# Shaping a minibinder against a Bacillales GGDEF domain

The target, a GGDEF domain-containing protein from Bacillales: MPFTVILVDIEFFKKVNDTYGHHNGDQLLMHVIKVCQTQLKEGMLFTRYGGEEFVLALKGRTGLEGEELANQLRRHVEARPLITTEGVISVTLSSGVAEATKATEETLYQLLNKADQALYSAKREGRNQVRVYSEIIYLTNLN

The starting binder, 75 residues long: DEEKLKKLFIEYMDLLLREADVEDEEEDEEAKEELKEIKKAMKEVKKKMKKVAKEMKDKGLTVLPESGNKNFLDQ

Modelled complex:
């Protein structure tokens, strides 16, 4: 059965805290969680992984299905700014997707590391996008 | 204990990964037994997570939503 993880990062969250204070930053965090939750189906594990990072675990989903979901989340968050008494706060998401290999020795830590590499690529390549980890990409970089 | 709860979430995710691997071997009797043990372990980890979450709430600490459209730990 396929198994996919997604690492999600809220872009420029520190700037939101610096500009609008930690109260509005916390409100934004809860807003993003709510928006993402409306798009999830039964059996999808979704949890906070760090201060501005979330992880999804998708048992029975491929990396392609994970990419589709990650883009769905990204579009919904971008379309739904948080409205506060102090202003309208907009943020975007970057995501890294990795599908577990059929190799029997891949650990969760190795899988999450692949997703983190993909997330790093999404950030370097313009943010507000989803990248899927691929072994083929690494072979082409060995010129 | 937020760190303890996070470690238990990681353990639960690892069990989900192992469950997905074993479910491909549906007709293997050893795989069926392993799947039962994995599901049993997941239930025990969820019990531990509920206990830690309750302890945090009793101390006045906030426990954030963890899955889906309902609280994973409130079931």
């Amino acid at each position: 059965m396929p198994f996919t993880v997604i690492l999600v990062d809220i872009e420029f969250f520190k700037k939101v805290n610096d500009t609008y204070g930690h109260h509005n930053g916390d409100q934004l965090l809860m807003h993003v969680i709510k928006v993402c939750q409306t798009q999830l189906k039964e059996g999808m594990l979704f949890t906070r992984y760090g201060g501005e990072e979330f992880v999804l675990a998708l048992k029975g989903r491929t990396g392609l299905e994970g990419e589709e979901l990650a883009n769905q989340l990204r579009r919904h968050v971008e379309a739904r700014p948080l409205i506060t008494t102090e202003g309208v706060i907009s943020v975007t998401l970057s995501s890294g997707v990795a599908e577990a290999t059929k190799a029997t020795e891949e650990t969760l830590y190795q899988l999450l590391n692949k997703a983190d590499q993909a997330l790093y690529s999404a950030k370097r390549e313009g943010r507000n996008q989803v990248r899927v980890y691929s072994e083929i990409i690494y072979l082409t970089n060995l010129n | 204990d937020e760190e303890k709860l996070k470690k238990l979430f990681i353990e639960y995710m690892d069990l989900l990964l192992r469950e997905a691997d074993v479910e491909d071997e549906e007709e293997d009797e050893e795989a069926k037994e392993e799947l039962k043990e994995i599901k049993k372990a997941m239930k025990e980890v969820k019990k531990k997570m509920k206990k830690v979450a309750k302890e945090m709430k009793d101390k006045g600490l906030t426990v954030l939503p963890e899955s889906g459209n309902k609280n994973f730990l409130d079931q």

The binder lays its first helix across a hydrophobic patch formed by the target's Phe3, Leu45, Val55, Ala57 and Leu108, with the target's Lys59 and Lys102 at the rim. A short binder strand pairs with the target's backbone at Phe46. All structures and outcomes here are computed, each effect coming from a comparison of predicted interfaces rather than from measurement. Every change is in the binder, and the residues it touches belong to the target.

## S67T

Ser67, in the binder's strand, rests on Leu45 and makes the backbone pairing with Phe46. Carrying S67T, the binder is predicted to bind better than the start, and this becomes the current lead. Thr67 hydrogen-bonds to the Gly43 backbone, while binder Glu66 now lies against Phe46. Threonine's β-branch suits strands and may help seat this one.

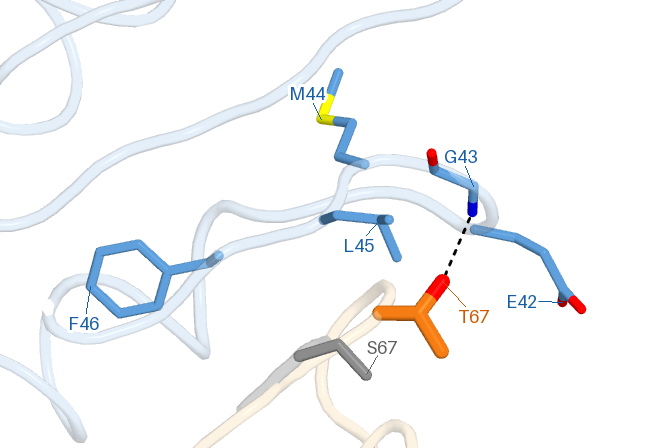
S67T beside target Gly43, Leu45 and Phe46, with the old side chain gray, the new one orange and target residues blue. In every panel, a dashed line is a polar contact in that particular model; the text follows the consensus of the predictions, so the two can differ.

## L16I, D24N, L64Y and E66G

Leu16 touches Phe3 and Leu45, Asp24 holds Met1 and Lys102, Leu64 meets Ile33, and Glu66 engages Gln37 and Phe46. The predicted verdict is weaker binding. Ile16 adds Lys59 and Tyr64 adds Met30, but Asn24 forfeits the Lys102 salt bridge and Gly66 loses the strand pairing. Either loss could be responsible.

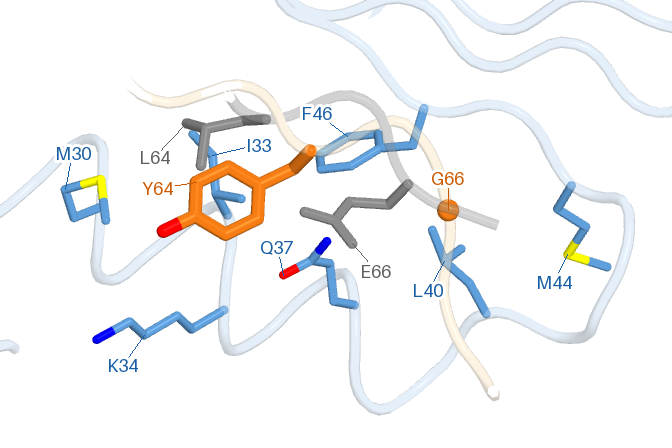
L64Y and E66G near target Met30, Ile33, Gln37 and Phe46.

## L64Q

Leu64 sits in a loop, against Ile33 of a target helix. Swapping in L64Q is expected to make a weaker binder. Gln64 leaves Ile33 and only grazes Thr47, probably because a polar amide is a poor partner for that hydrophobic surface.

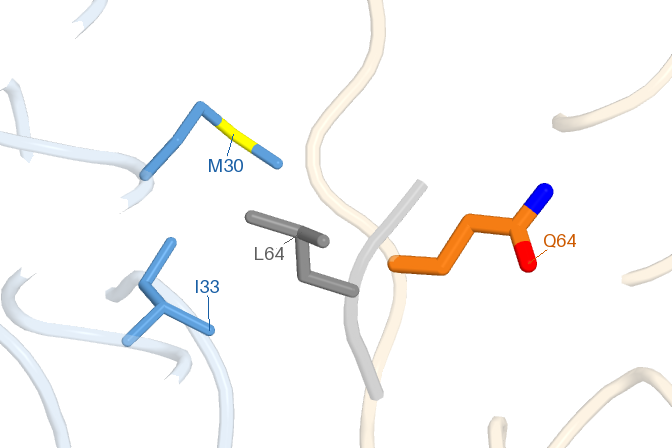
L64Q with target Met30 and Ile33.

## E23R

Glu23, on the first helix, forms a salt bridge with Lys59. With E23R, modelled binding falls below the current lead's. Arg23 finds no lasting partner, as one might expect when an acid facing a lysine becomes another positive charge.

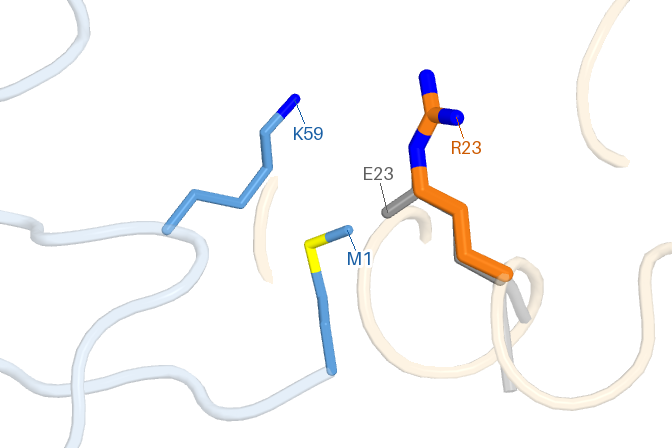
E23R with target Met1 and Lys59.

## F9M, Y12V, E19Q and L64Q

Phe9 covers Leu45 and Thr47, Tyr12 also meets Leu45, Glu19 pairs with Lys59, and Leu64 touches Ile33. The computed verdict is much worse binding. Met9 keeps its partners, but Val12 hardly reaches Leu45, Gln19 loses the salt bridge and Gln64 loses its hold. The strand pairing goes too. L64Q is unfavorable alone, and the other changes probably compound it.

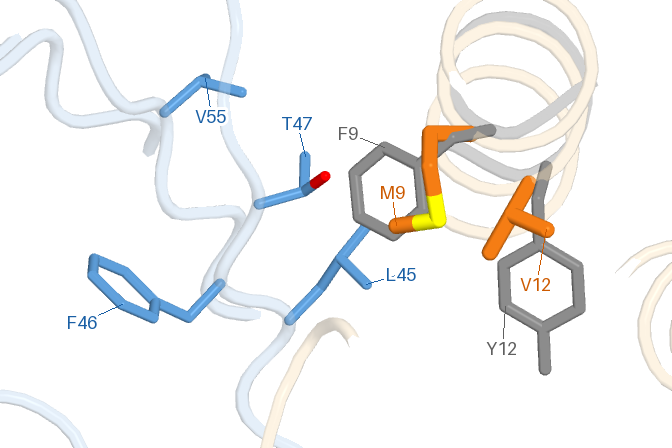
F9M and Y12V over target Leu45 and Thr47.

## E19D

Glu19 both lies against Lys59 and pairs with its charge. Introducing E19D is predicted to weaken binding. Asp19 keeps the salt bridge but loses the packing, and the binder's Lys39 now sits near the like-charged target Lys59. Length seems to matter here as well as charge.

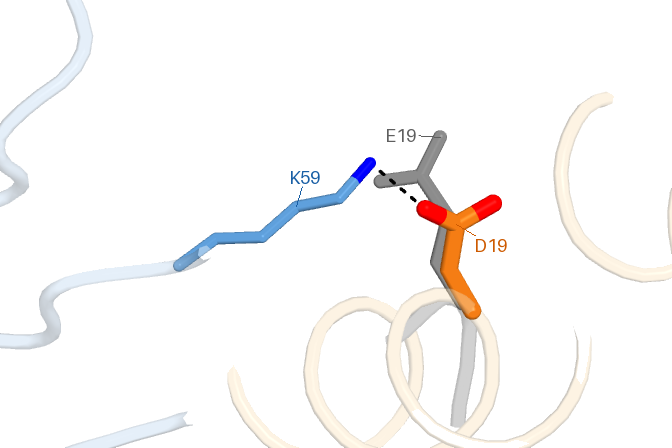
E19D with target Lys59.

## A20S, L64F, E66R and F72Y

Ala20 touches Phe3 and Lys59 and bonds backbone to backbone with Met1. Leu64 meets Ile33, Glu66 engages Gln37 and Phe46, and Phe72 rests on Leu45. This mutant is modelled as binding less well than the current lead. Arg66 and Tyr72 preserve their contacts and Phe64 adds Met30 and Arg48, but Ser20 loses the Met1 bond and binder Glu19 stops lying against Lys59. No single cause can be isolated.

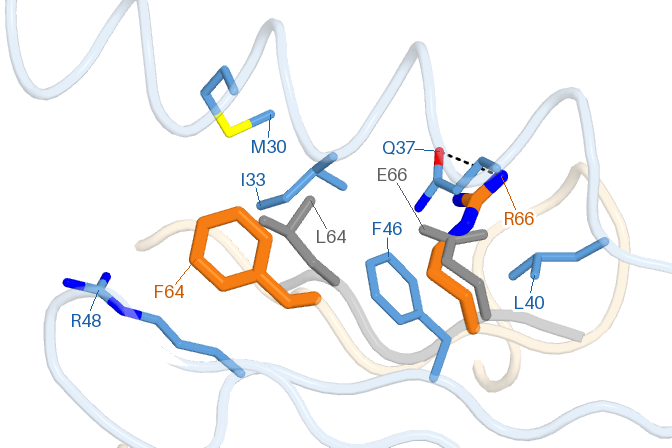
E66R and L64F near target Ile33, Gln37, Phe46 and Arg48.

## M13I, L16W, L17I and T67N

Met13 reaches Val55, Ala57 and Leu108. Leu16 and Leu17 share Phe3, and Thr67 bonds to Gly43. Predicted binding worsens. Trp16 spreads more widely and Ile17 keeps its partners, but Ile13 trades Val55 for Phe3 and Asn67 drops the Gly43 bond. The extra surface apparently fails to offset such losses.

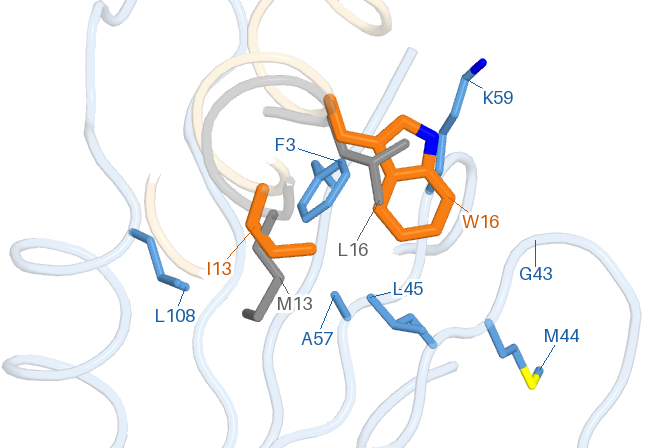
M13I and L16W among target Phe3, Leu45, Ala57 and Leu108.

## L17Y

Leu17 lies against Phe3 and Leu108. Swapping in L17Y should, by the prediction, leave an equally good binder, so the current lead stays. Tyr17 keeps both partners and extends along the neighboring loop, bonding to the backbone of Lys102 and Glu106. The contacts don't explain why this brings no gain.

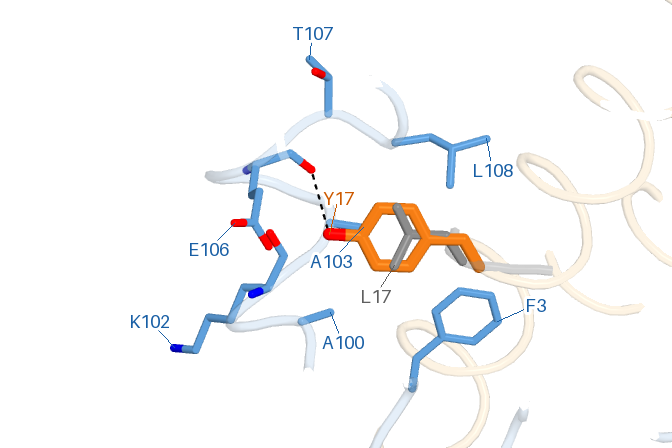
L17Y with target Phe3, Lys102, Glu106 and Leu108.

## L16F, E23M, L64V and G68I

Leu16 touches Phe3 and Leu45, Glu23 pairs with Lys59, Leu64 meets Ile33, and Gly68 skims the target around Met44. Carrying these changes, the binder is impaired in predicted binding. Phe16 and Ile68 gain hydrophobic contacts, but Met23 cannot form the salt bridge, Val64 loses Ile33, and the Phe46 pairing disappears. A bulky residue 68 may displace the strand.

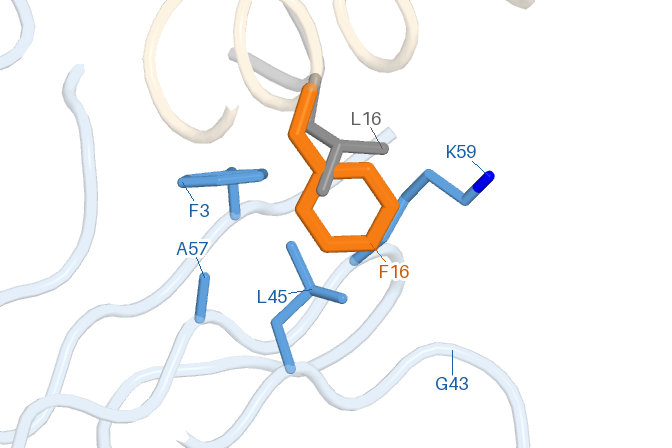
L16F among target Phe3, Leu45, Ala57 and Lys59.

## M13V, E23D, P65Y and E66D

Met13 reaches Val55, Glu23 pairs with Lys59, Pro65 brushes Phe46 and Thr47, and Glu66 engages Gln37 and Phe46. The modelled verdict is poorer binding. Tyr65 settles on Thr47, but Val13 loses Val55, Asp23 loses Lys59, and Asp66 holds only Gln37. Shortened side chains are a plausible common cause.

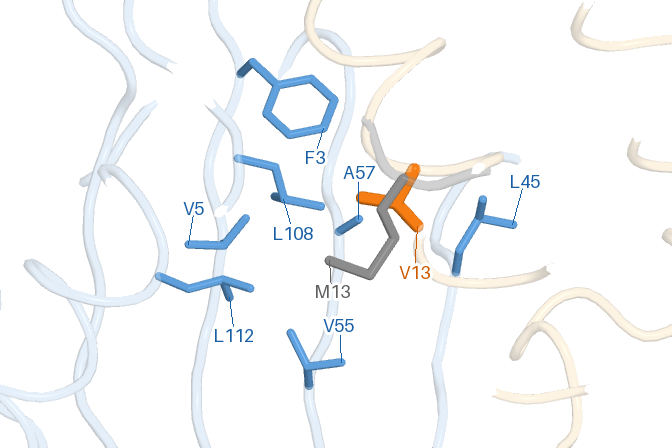
M13V among target Phe3, Val55, Ala57 and Leu108.

## L16A

Leu16 spans Phe3 and Leu45. Putting in L16A is expected to leave binding about equal, and the current lead is retained. Ala16 touches only Phe3, which suggests that a large side chain is dispensable here.

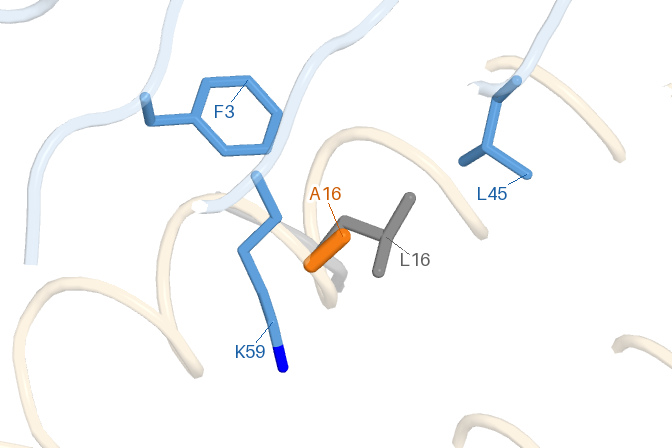
L16A with target Phe3, Leu45 and Lys59.

## K6R, D21I, E66F and T67S

Lys6 touches Tyr49 and bonds to its backbone, Asp21 has no stable partner, Glu66 engages Gln37 and Phe46, and Thr67 bonds to Gly43. With these changes, predicted binding improves, and the mutant becomes the current lead.

Phe66 gives up the Gln37 hydrogen bond but keeps the strand pairing and adds Ile33. Ile21 meets Lys102, Arg6 stays on Tyr49 without the bond, and the restored Ser67 holds Gly43. Binder Arg18 and Gly68 also gain bonds to the target's backbone. Added hydrophobic contact may help, though no change can be credited alone.

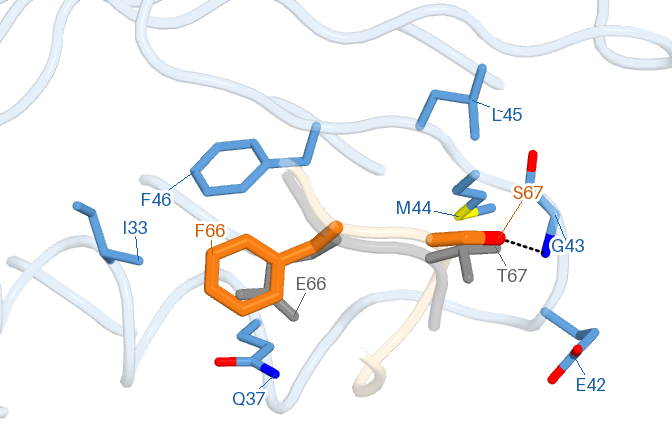
E66F and T67S near target Ile33, Gln37, Gly43 and Phe46.

## L16Y

Leu16 now touches Phe3 and Lys59. The computed verdict on L16Y is steady binding, so leucine stays. Tyr16 adds Leu45 and a bond to the Gly43 backbone. Taken with the alanine result, this suggests a position fairly indifferent to size.

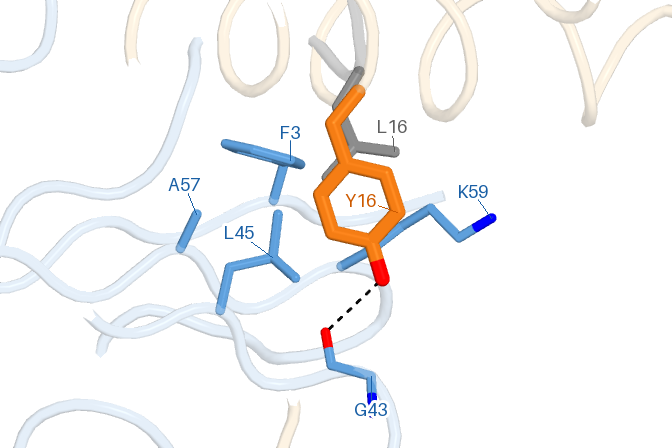
L16Y with target Phe3, Gly43, Leu45 and Lys59.

## P65V

Pro65, in the strand, now rests on Thr47. Swapping in P65V is predicted to give a stronger binder, which becomes the current lead. Val65 makes only glancing contact, so the benefit is probably indirect: valine suits a strand better than proline does. Elsewhere, binder Met13 and Leu16 gain Leu45, and Arg6 bonds to the Arg48 backbone.

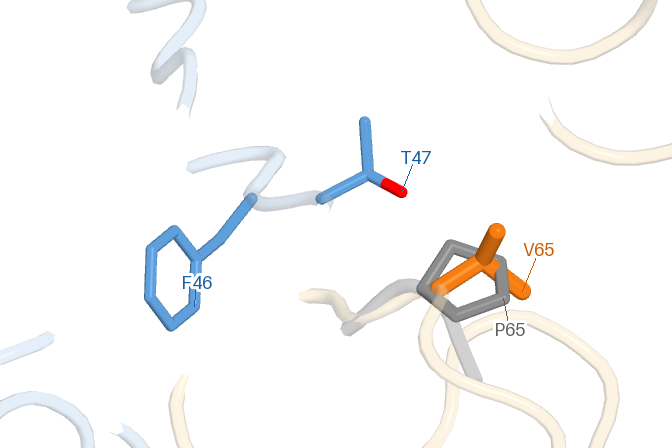
P65V beside target Phe46 and Thr47.

## A20Y

Ala20 tucks against Phe3 and Lys59. Carrying A20Y, the binder is expected to bind less well than the current lead. Tyr20 reaches Met1, Pro2 and Lys102 but leaves Lys59, while binder Ile21 loses Lys102 and Asp24 its bond to Met1. The ring seems to displace its neighbors.

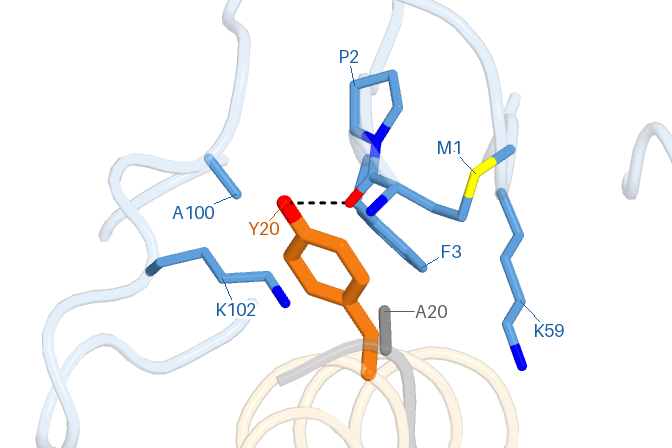
A20Y among target Met1, Phe3, Lys59 and Lys102.

## N69I

Asn69, in the loop after the strand, leans on Gln37. The predicted verdict on N69I is weaker binding. Ile69 holds Gln37 only through its backbone, and binder Leu64 loses Ile33. The branched side chain may shift this whole segment.

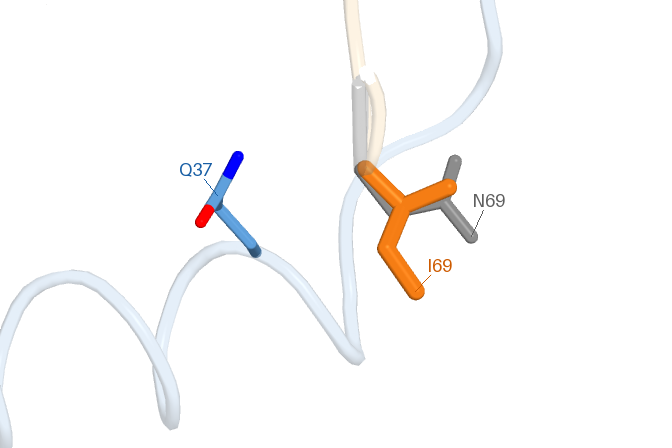
N69I with target Gln37.

## L17M

Leu17 now touches Phe3, Thr107 and Leu108. Introducing L17M leaves an equally good binder in the model, and it is not adopted. Met17 adds Glu106 and Leu111, but as with tyrosine, reaching further seems to buy little.

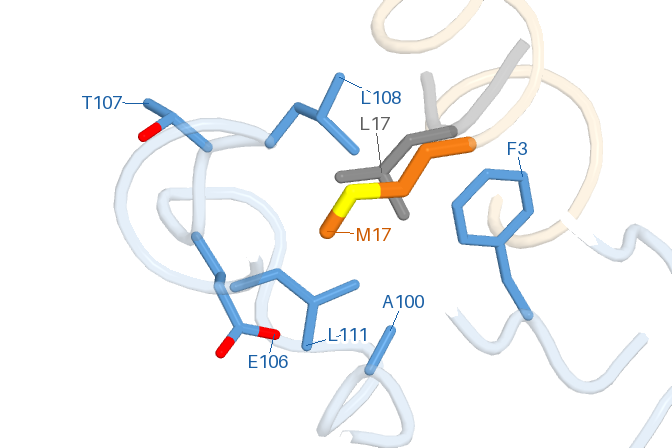
L17M among target Phe3, Glu106, Leu108 and Leu111.

## What this target wants

The best design overall is the P65V mutant: DEEKLRKLFIEYMDLLLREAIVEDEEEDEEAKEELKEIKKAMKEVKKKMKKVAKEMKDKGLTVLVFSGNKNFLDQ

It differs from the start by K6R, D21I, P65V and E66F. Its modelled interface is confident, and it is predicted to bind far better.

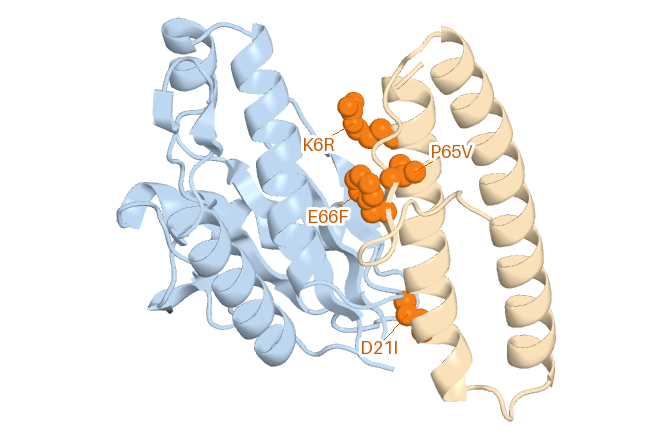
The final complex, with the target pale blue, the binder pale orange and side chains that differ from the start as orange spheres.

The predictions favor a hydrophobic helix face over the target's Phe3, Leu45, Val55, Ala57 and Leu108. Binder Phe9, Tyr12 and Met13 help supply it, though they were only changed in combination. Positions 16 and 17 tolerate some variety but gain nothing from extra bulk, and position 20 does better with alanine than tyrosine. At the rim, the models favor glutamates at binder 19 and 23 for the target's Lys59, and the best design keeps Asp24 facing the target's Lys102.

Around the binder's strand, they favor Leu64 against the target's Ile33, valine at 65, and an intact backbone pairing with the target's Phe46, made here by Phe66. Serine or threonine at 67 can hold the target's Gly43, followed by binder Gly68 and Asn69.

The changes to avoid, on these predictions, are shortening or reversing the acids that face the target's Lys59, putting glutamine at 64 or isoleucine at 69, and adding bulk that costs neighboring residues their contacts.